# Designing a minibinder for a gammaproteobacterial NAD-binding protein

The target is an NAD-binding protein from Gammaproteobacteria, or possibly one domain of it.

Target sequence: PETTALTGHTILVGYGRVGSLVGAGLKQQGQPFLVIEDADKLVARLHDEAIETIAGNAARSDILKAANVAGAARLILAIPNAFEAGQI

Starting binder: NKVELRIEVFKEGRSIEELLKDLVQLLRSLLKTIFGFSEEEIKKVLKELKKLVKNRTAESELEVGGVDFEFYFDPKNFYLRVRITFDEPED

Co-folded model of the target and the binder:
Amino acid sequence: PETTALTGHTILVGYGRVGSLVGAGLKQQGQPFLVIEDADKLVARLHDEAIETIAGNAARSDILKAANVAGAARLILAIPNAFEAGQI
Amino acid sequence: NKVELRIEVFKEGRSIEELLKDLVQLLRSLLKTIFGFSEEEIKKVLKELKKLVKNRTAESELEVGGVDFEFYFDPKNFYLRVRITFDEPED
Repeated sequence: PETTALTGHTILVGYGRVGSLVGAGLKQQGQPFLVIEDADKLVARLHDEAIETIAGNAARSDILKAANVAGAARLILAIPNAFEAGQI
Repeated sequence: NKVELRIEVFKEGRSIEELLKDLVQLLRSLLKTIFGFSEEEIKKVLKELKKLVKNRTAESELEVGGVDFEFYFDPKNFYLRVRITFDEPED
């Protein structure tokens, strides 16, 4: 996937119940962010909200590269499986 | 079901003070919006985080408002993490 132009941004992994609340908080603060999500329903919702989204599994290096993890300031994991989240 | 929200703040070239400020600002907002914490509850959480950074403690934990917090600090790699663990409401 194509690499985001964002730098100094927040990368939010997961846009379920908790992730969407985090996203709302980031919007309220005016923090630049993008979301990594692999669930088609949630990706569609992110597009409806005009939020930059990378569809895929955040454990994959090509997905993290597309999210510009090297240039990011923050990473927030909001996914139910905390053990797998630790592998990122 | 237990849910984890993990916040990692990092970036080479930033001072520890800048990392702490960034995390404090973000965490204050999230505690208010997601968990509805009172200002007193937020103060307790932020006080522990600030203490961990000031004392250069590698990790710390506390429970506030039914939510578990674990803080991890690695000044060598310019890295702060907050792990927030709570029960997901049944819906």

No experiments stand behind these structures or binding outcomes; all are computed predictions.

## 1. L5F/L30I

How would L5F/L30I change the binder's engagement with the target? It is predicted to weaken engagement greatly. In the starting binder, L5 on the first strand packs against target V18, V22 and A78, while L30 on the first helix also meets V22. The variant cannot be placed reliably on the target, and neither mutation can be blamed alone. The starting design remains the baseline.

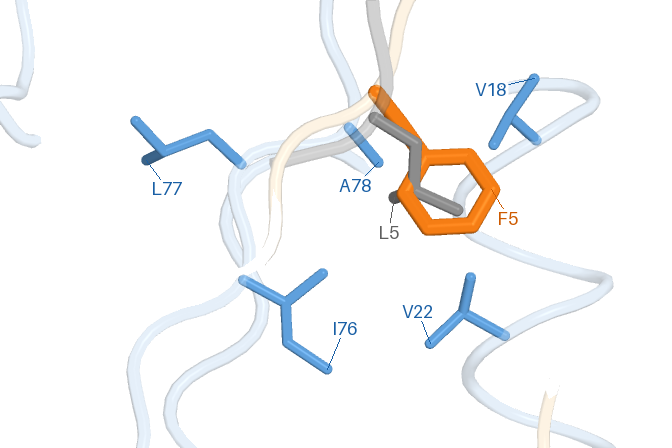
Binder L5F beside target V18, V22, I76, L77 and A78, with the old side chain gray, the new one orange and target residues blue. These views use one predicted model apiece and draw its polar contacts as dashes; some don't hold up in repeat predictions, and the text doesn't count them.

## 2. E8T

Is the E8T variant predicted to strengthen or weaken binding? It is predicted to strengthen it. Binder E8, on the first strand, rests against target L75 and shares a backbone hydrogen bond with it. T8 keeps only the bond, so the contacts do not explain the gain. Threonine's preference for strands may steady the pairing. E8T joins the baseline.

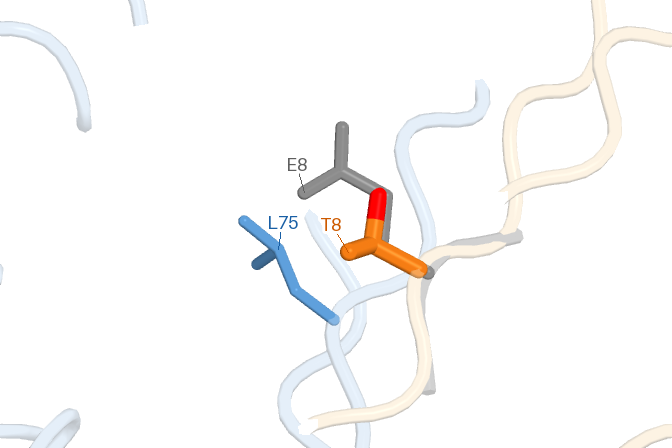
Binder E8T next to target L75.

## 3. V3L/S29F

Does V3L/S29F leave the binder's affinity intact? Yes, predicted affinity is about the same. On the first strand, binder V3 grazes target V18, and L3 only brushes V18 and P80. On the first helix, S29F trades a hydrogen bond to target Q29 for packing against target G25 and Q29. Elsewhere, binder L5 loses target V18, and binder R6 loses its hydrogen bond to target A85. Gains and losses may cancel, and neither mutation is kept.

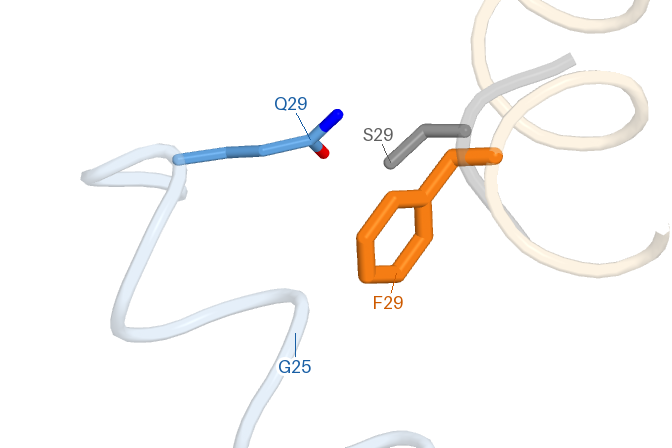
Binder S29F beside target G25 and Q29.

## 4. L26M

Would L26M hurt how this binder sticks to the target? No, the prediction shows no real effect. Binder L26, on the first helix, lies at the fringe of target L26, Q29, R74 and I76. The more flexible methionine settles against target L26 and R74, and binder D22 gains packing with R74. This closer fit brings no evident benefit, and the baseline keeps leucine.

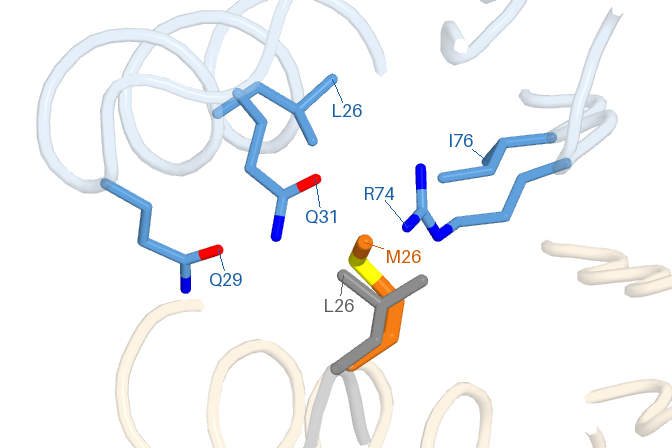
Binder L26M among target L26, Q29, Q31, R74 and I76.

## 5. T8P

Is complex formation favored or disfavored by T8P? It is predicted to be strongly disfavored. Binder T8's backbone hydrogen bond with target L75 disappears, and P8 only skims target A73 and R74. The binder shifts, with its L5 leaving target V18, V22 and A78 for I76. Proline has no backbone NH and fits strands poorly, which probably disrupts the pairing. T8 stays.

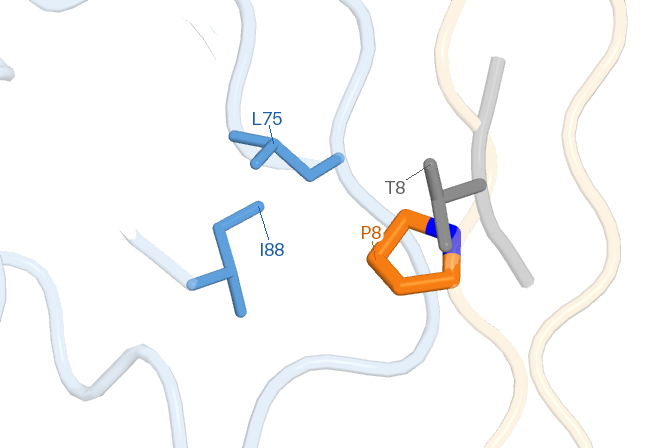
Binder T8P with target L75 and I88.

## 6. L5F

How would L5F alone change engagement with the target? It weakens the modelled engagement. Binder L5 contacts target V18, V22 and A78, whereas F5 holds only V18 and A78. Both side chains are hydrophobic, so shape is the likely issue: a rigid ring may fit less well where the target's helix meets its strand. The baseline keeps L5.

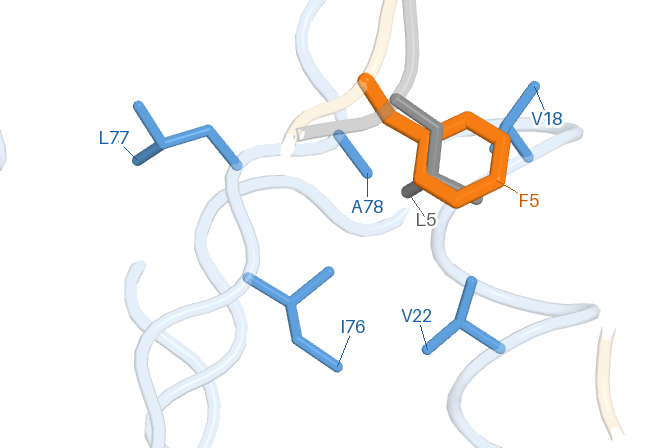
Binder L5F among target V18, V22, I76, L77 and A78.

## 7. E12D

Is E12D predicted to strengthen or weaken binding? Neither; predicted binding stays about the same. Binder E12 sits in a loop with no lasting target contact, and D12 just reaches target G71. Shortening a peripheral side chain while keeping its charge seems to matter little. The mutation is not carried forward.

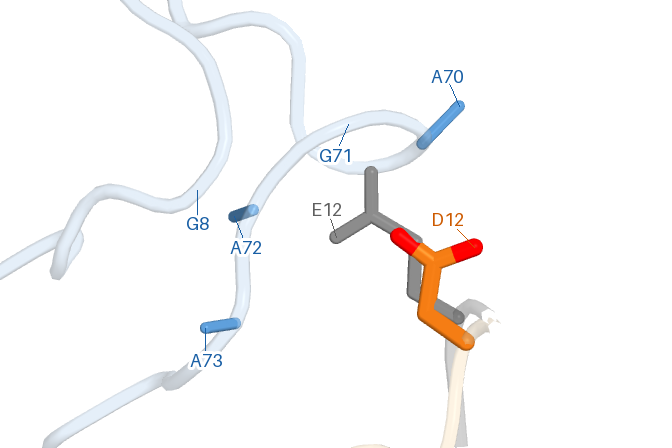
Binder E12D near target G8, A70, G71, A72 and A73.

## 8. D22T

Does D22T leave affinity intact? No, predicted affinity drops sharply. Binder D22, on the first helix, forms a salt bridge with target R74. T22 still lies against that arginine but offers it no negative charge, which suggests that contact alone cannot replace the charge pair. D22 stays in the baseline.

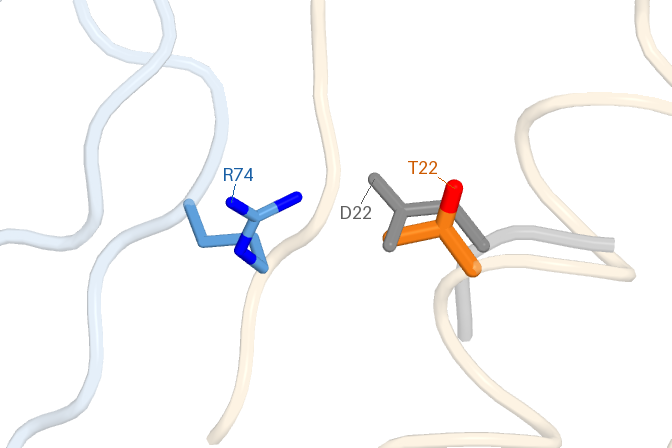
Binder D22T beside target R74.

## 9. F10W

Would F10W hurt how the binder sticks? Yes, it is predicted to hurt. Binder F10, in the loop after the first strand, nestles against target A72, R74 and L75 and makes a backbone hydrogen bond with A73. W10 exchanges target A72 for V69 and loses that bond, although binder V3 gains contact with target V18. The larger ring may pull the loop backbone out of position. F10 is retained.

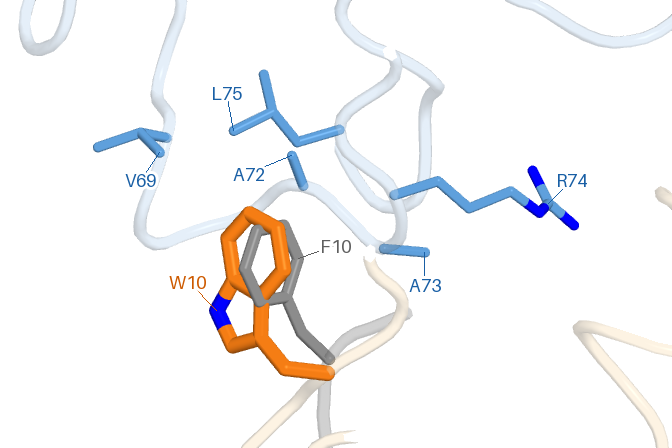
Binder F10W among target V69, A72, A73, R74 and L75.

## 10. L5W/F10V

Is complex formation favored or disfavored by L5W/F10V? It is heavily disfavored in the prediction. In the baseline, binder L5 meets target V18, V22 and A78, and binder F10 engages target A72 through L75. The variant has no dependable bound arrangement. Crowding at position 5 and lost packing at position 10 are both plausible, but their effects cannot be separated. Both mutations are dropped.

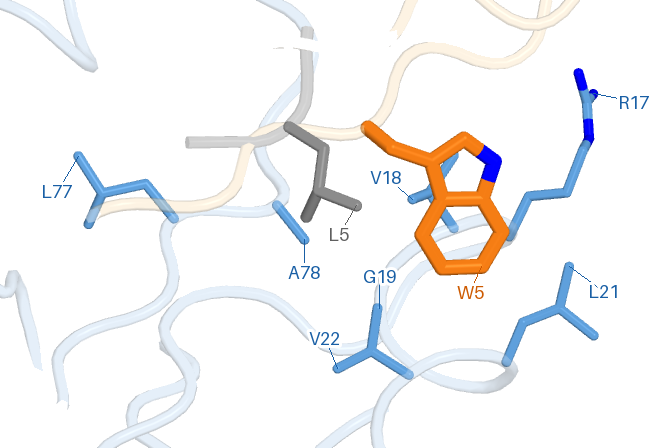
Binder L5W, laid onto the baseline's pose, near target R17, V18, G19, L21, V22, L77 and A78.

## 11. F10L/E88V

How would F10L/E88V change engagement? It leaves predicted engagement about where it was. Binder L10 keeps the backbone bond with target A73 and packs against A72, A73 and R74, but no longer L75. On the fourth strand, E88V gives up a salt bridge with target R17 while still touching it. Leucine may be a passable hydrophobic substitute for the ring, though one mutation could mask the other. Neither is kept.

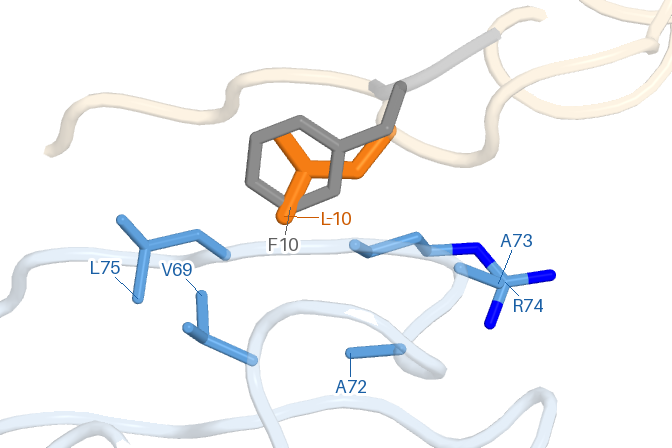
Binder F10L among target V69, A72, A73, R74 and L75.

## 12. D22N

Is the D22N variant predicted to strengthen or weaken binding? It is predicted to weaken it. Binder N22 replaces the salt bridge to target R74 with a hydrogen bond and packing. Asparagine is close to aspartate in shape, so the loss points to charge. Its hydrogen bond may explain why the penalty is milder than with threonine. D22 is retained.

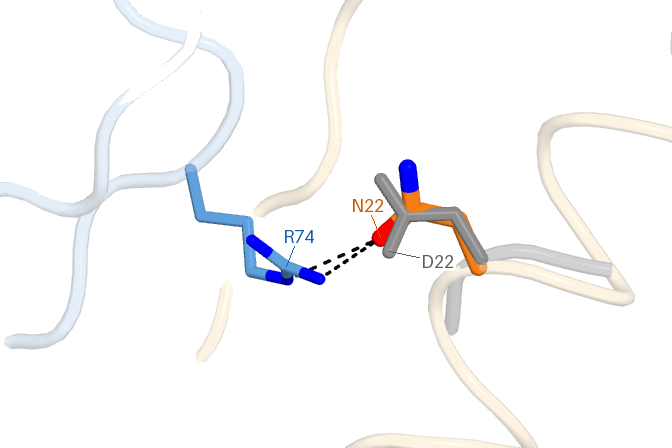
Binder D22N next to target R74.

## 13. R14Y

Does R14Y leave affinity intact? Yes, computed affinity is essentially unchanged. Binder R14, in a loop, makes only glancing contact with target A73, and Y14 finds no consistent partner. There seems to be little interaction here to lose, and the baseline stays as it is.

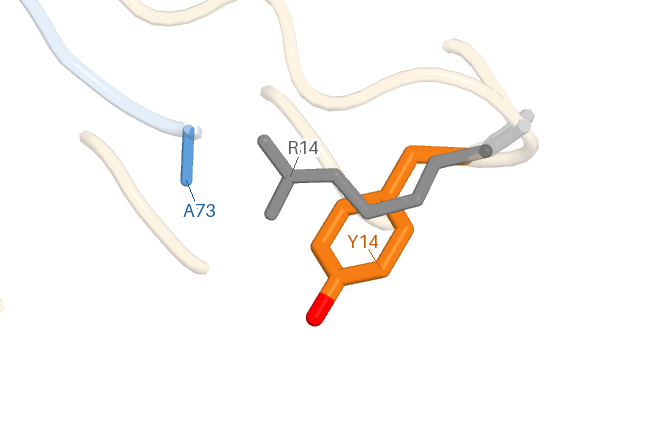
Binder R14Y near target A73.

## 14. E88D

Would E88D hurt how the binder sticks? No, it is expected to help. Binder E88 both packs against target R17 and forms a salt bridge with it. D88 keeps the bridge without the packing, and binder L5 loses contact with target V18. The contacts give no clear reason for the gain, though a shorter side chain may sacrifice less freedom in forming the bridge. E88D joins E8T in the baseline.

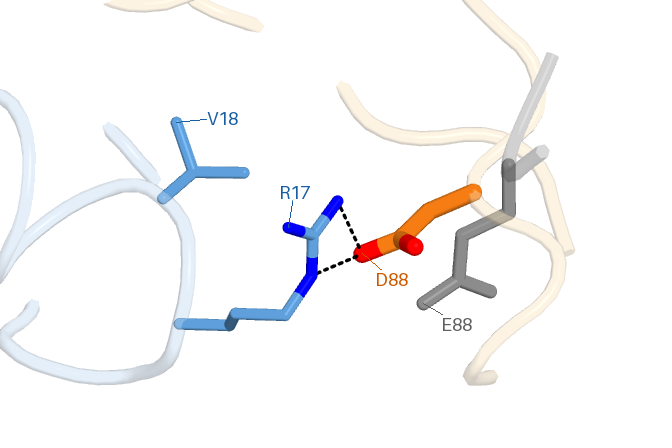
Binder E88D beside target R17 and V18.

## 15. R6E

Is complex formation favored or disfavored by R6E? It is predicted to be disfavored. Binder R6, on the first strand, pairs backbone to backbone with target L77, lies against L77 and A85, and hydrogen-bonds to the A85 backbone. E6 keeps the L77 interactions but loses both with A85. Glutamate is shorter and cannot donate a side-chain hydrogen bond, which probably accounts for the loss. R6 stays.

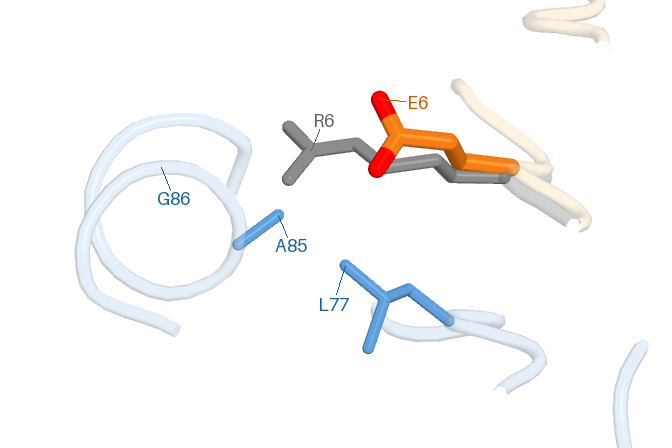
Binder R6E with target L77, A85 and G86.

## 16. R6L

How would R6L change engagement? It is predicted to weaken it. Binder L6 preserves the backbone bond and packing with target L77 but loses A85, even as binder S29 gains packing with target Q29. Since an acidic and a hydrophobic replacement both fall short, arginine's reach to target A85 is probably what matters. The baseline keeps R6.

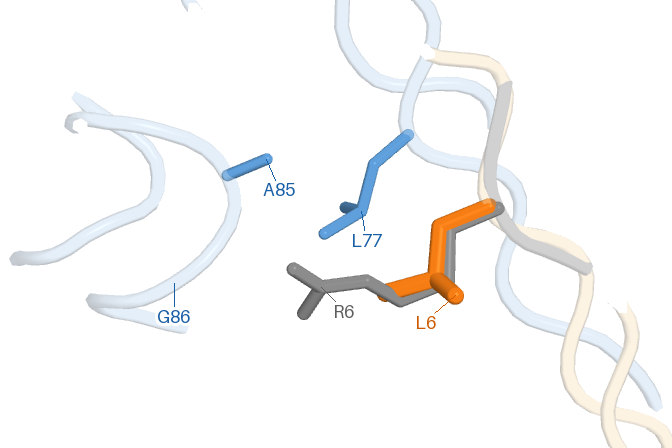
Binder R6L with target L77, A85 and G86.

## 17. F10Y/R14F

Is F10Y/R14F predicted to strengthen or weaken binding? It is predicted to strengthen it. In this baseline, binder F10 packs against target A73, R74 and L75 and shares a backbone bond with A73. Y10 keeps all of that, adds packing with target A72 and hydrogen-bonds to the backbone of target V69, presumably through its hydroxyl.

Binder F14 makes no stable target contact, but it removes a positive charge that now lies close to target R74. The new bond, reduced repulsion or both could help, and neither mutation is tested alone. Both enter the baseline.

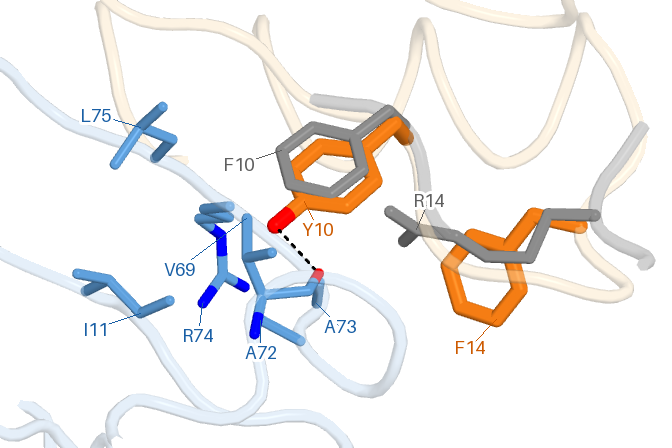
Binder F10Y/R14F with target I11, V69, A72, A73, R74 and L75.

## 18. Y10Q

Does Y10Q leave affinity intact? No, predicted affinity falls steeply. Binder Q10 retains the backbone bond with target A73 but loses the bond to V69 and all packing along A72 through L75. Binder L5 picks up target I76, apparently without compensating. A flexible polar side chain seems unable to replace the ring's broad surface. Y10 stays.

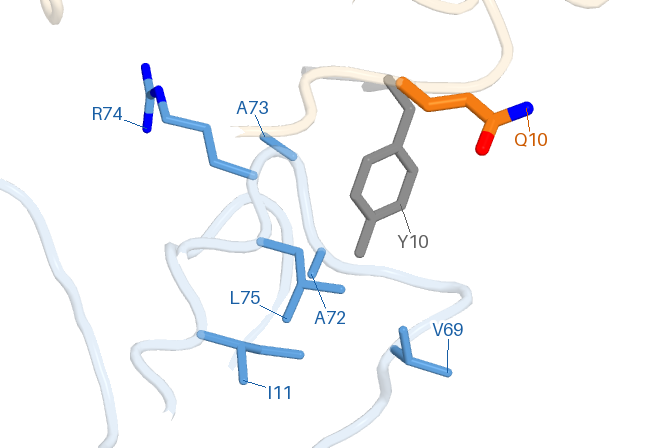
Binder Y10Q among target I11, V69, A72, A73, R74 and L75.

## 19. T8E

Would T8E hurt how the binder sticks? Yes, it is predicted to hurt. Restoring binder E8 keeps the backbone bond with target L75 and recovers packing against it. As in variant 2, the extra contact accompanies the poorer result, consistent with threonine helping through strand preference. T8 is retained.

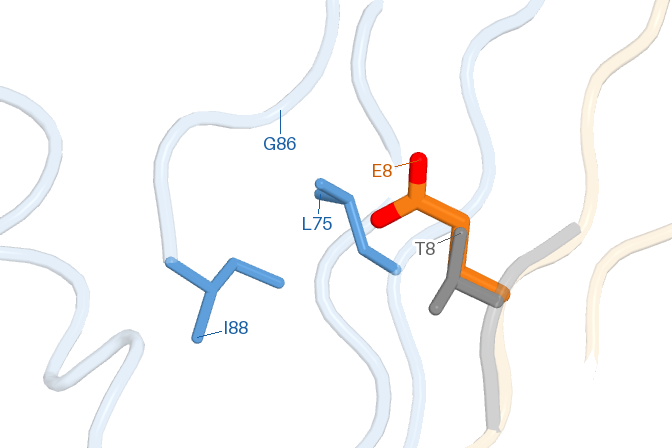
Binder T8E with target L75, G86 and I88.

## The resulting design

The best design carries E8T/F10Y/R14F/E88D. It is predicted to bind far better than the start, with a confidently modelled interface.

Final binder: NKVELRITVYKEGFSIEELLKDLVQLLRSLLKTIFGFSEEEIKKVLKELKKLVKNRTAESELEVGGVDFEFYFDPKNFYLRVRITFDDPED

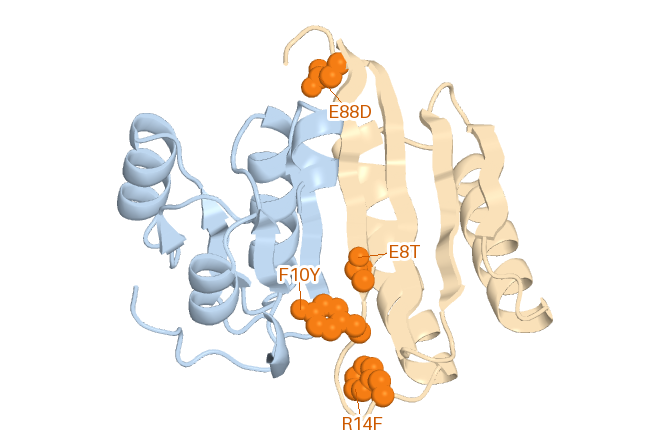
The whole final complex, with the target pale blue, the binder pale orange and the side chains that differ from the start as orange spheres.

## What this target wants from a binder

The predictions favor a binder strand paired with the target's strand, with backbone bonds from binder positions 6 and 8 to target L77 and L75, extended by one from position 10 to A73. Position 6 does best with arginine, which also reaches target A85. Position 8 prefers threonine to glutamate, despite making less contact.

Hydrophobic packing flanks this pairing. Binder position 5 favors leucine against target V22 and A78. Position 10 favors a moderately large, mostly nonpolar side chain, with tyrosine doing best when accompanied by F14. Binder I7, L30 and F86 cover target I76, V22 and V18, respectively, though none is varied alone.

Acidic side chains meet the target's arginines. Aspartate is favored at binder position 22, opposite target R74, and at position 88, opposite target R17. The case for charge is firmer at 22, since valine at 88 is tolerated alongside F10L.

The predictions argue against proline at binder position 8, aromatic bulk at 5, glutamate or leucine at 6, tryptophan or glutamine at 10, and neutral residues at 22. The mutations tried at binder positions 3, 12, 26 and 29 change little, so added contact alone is no reason to expect tighter binding.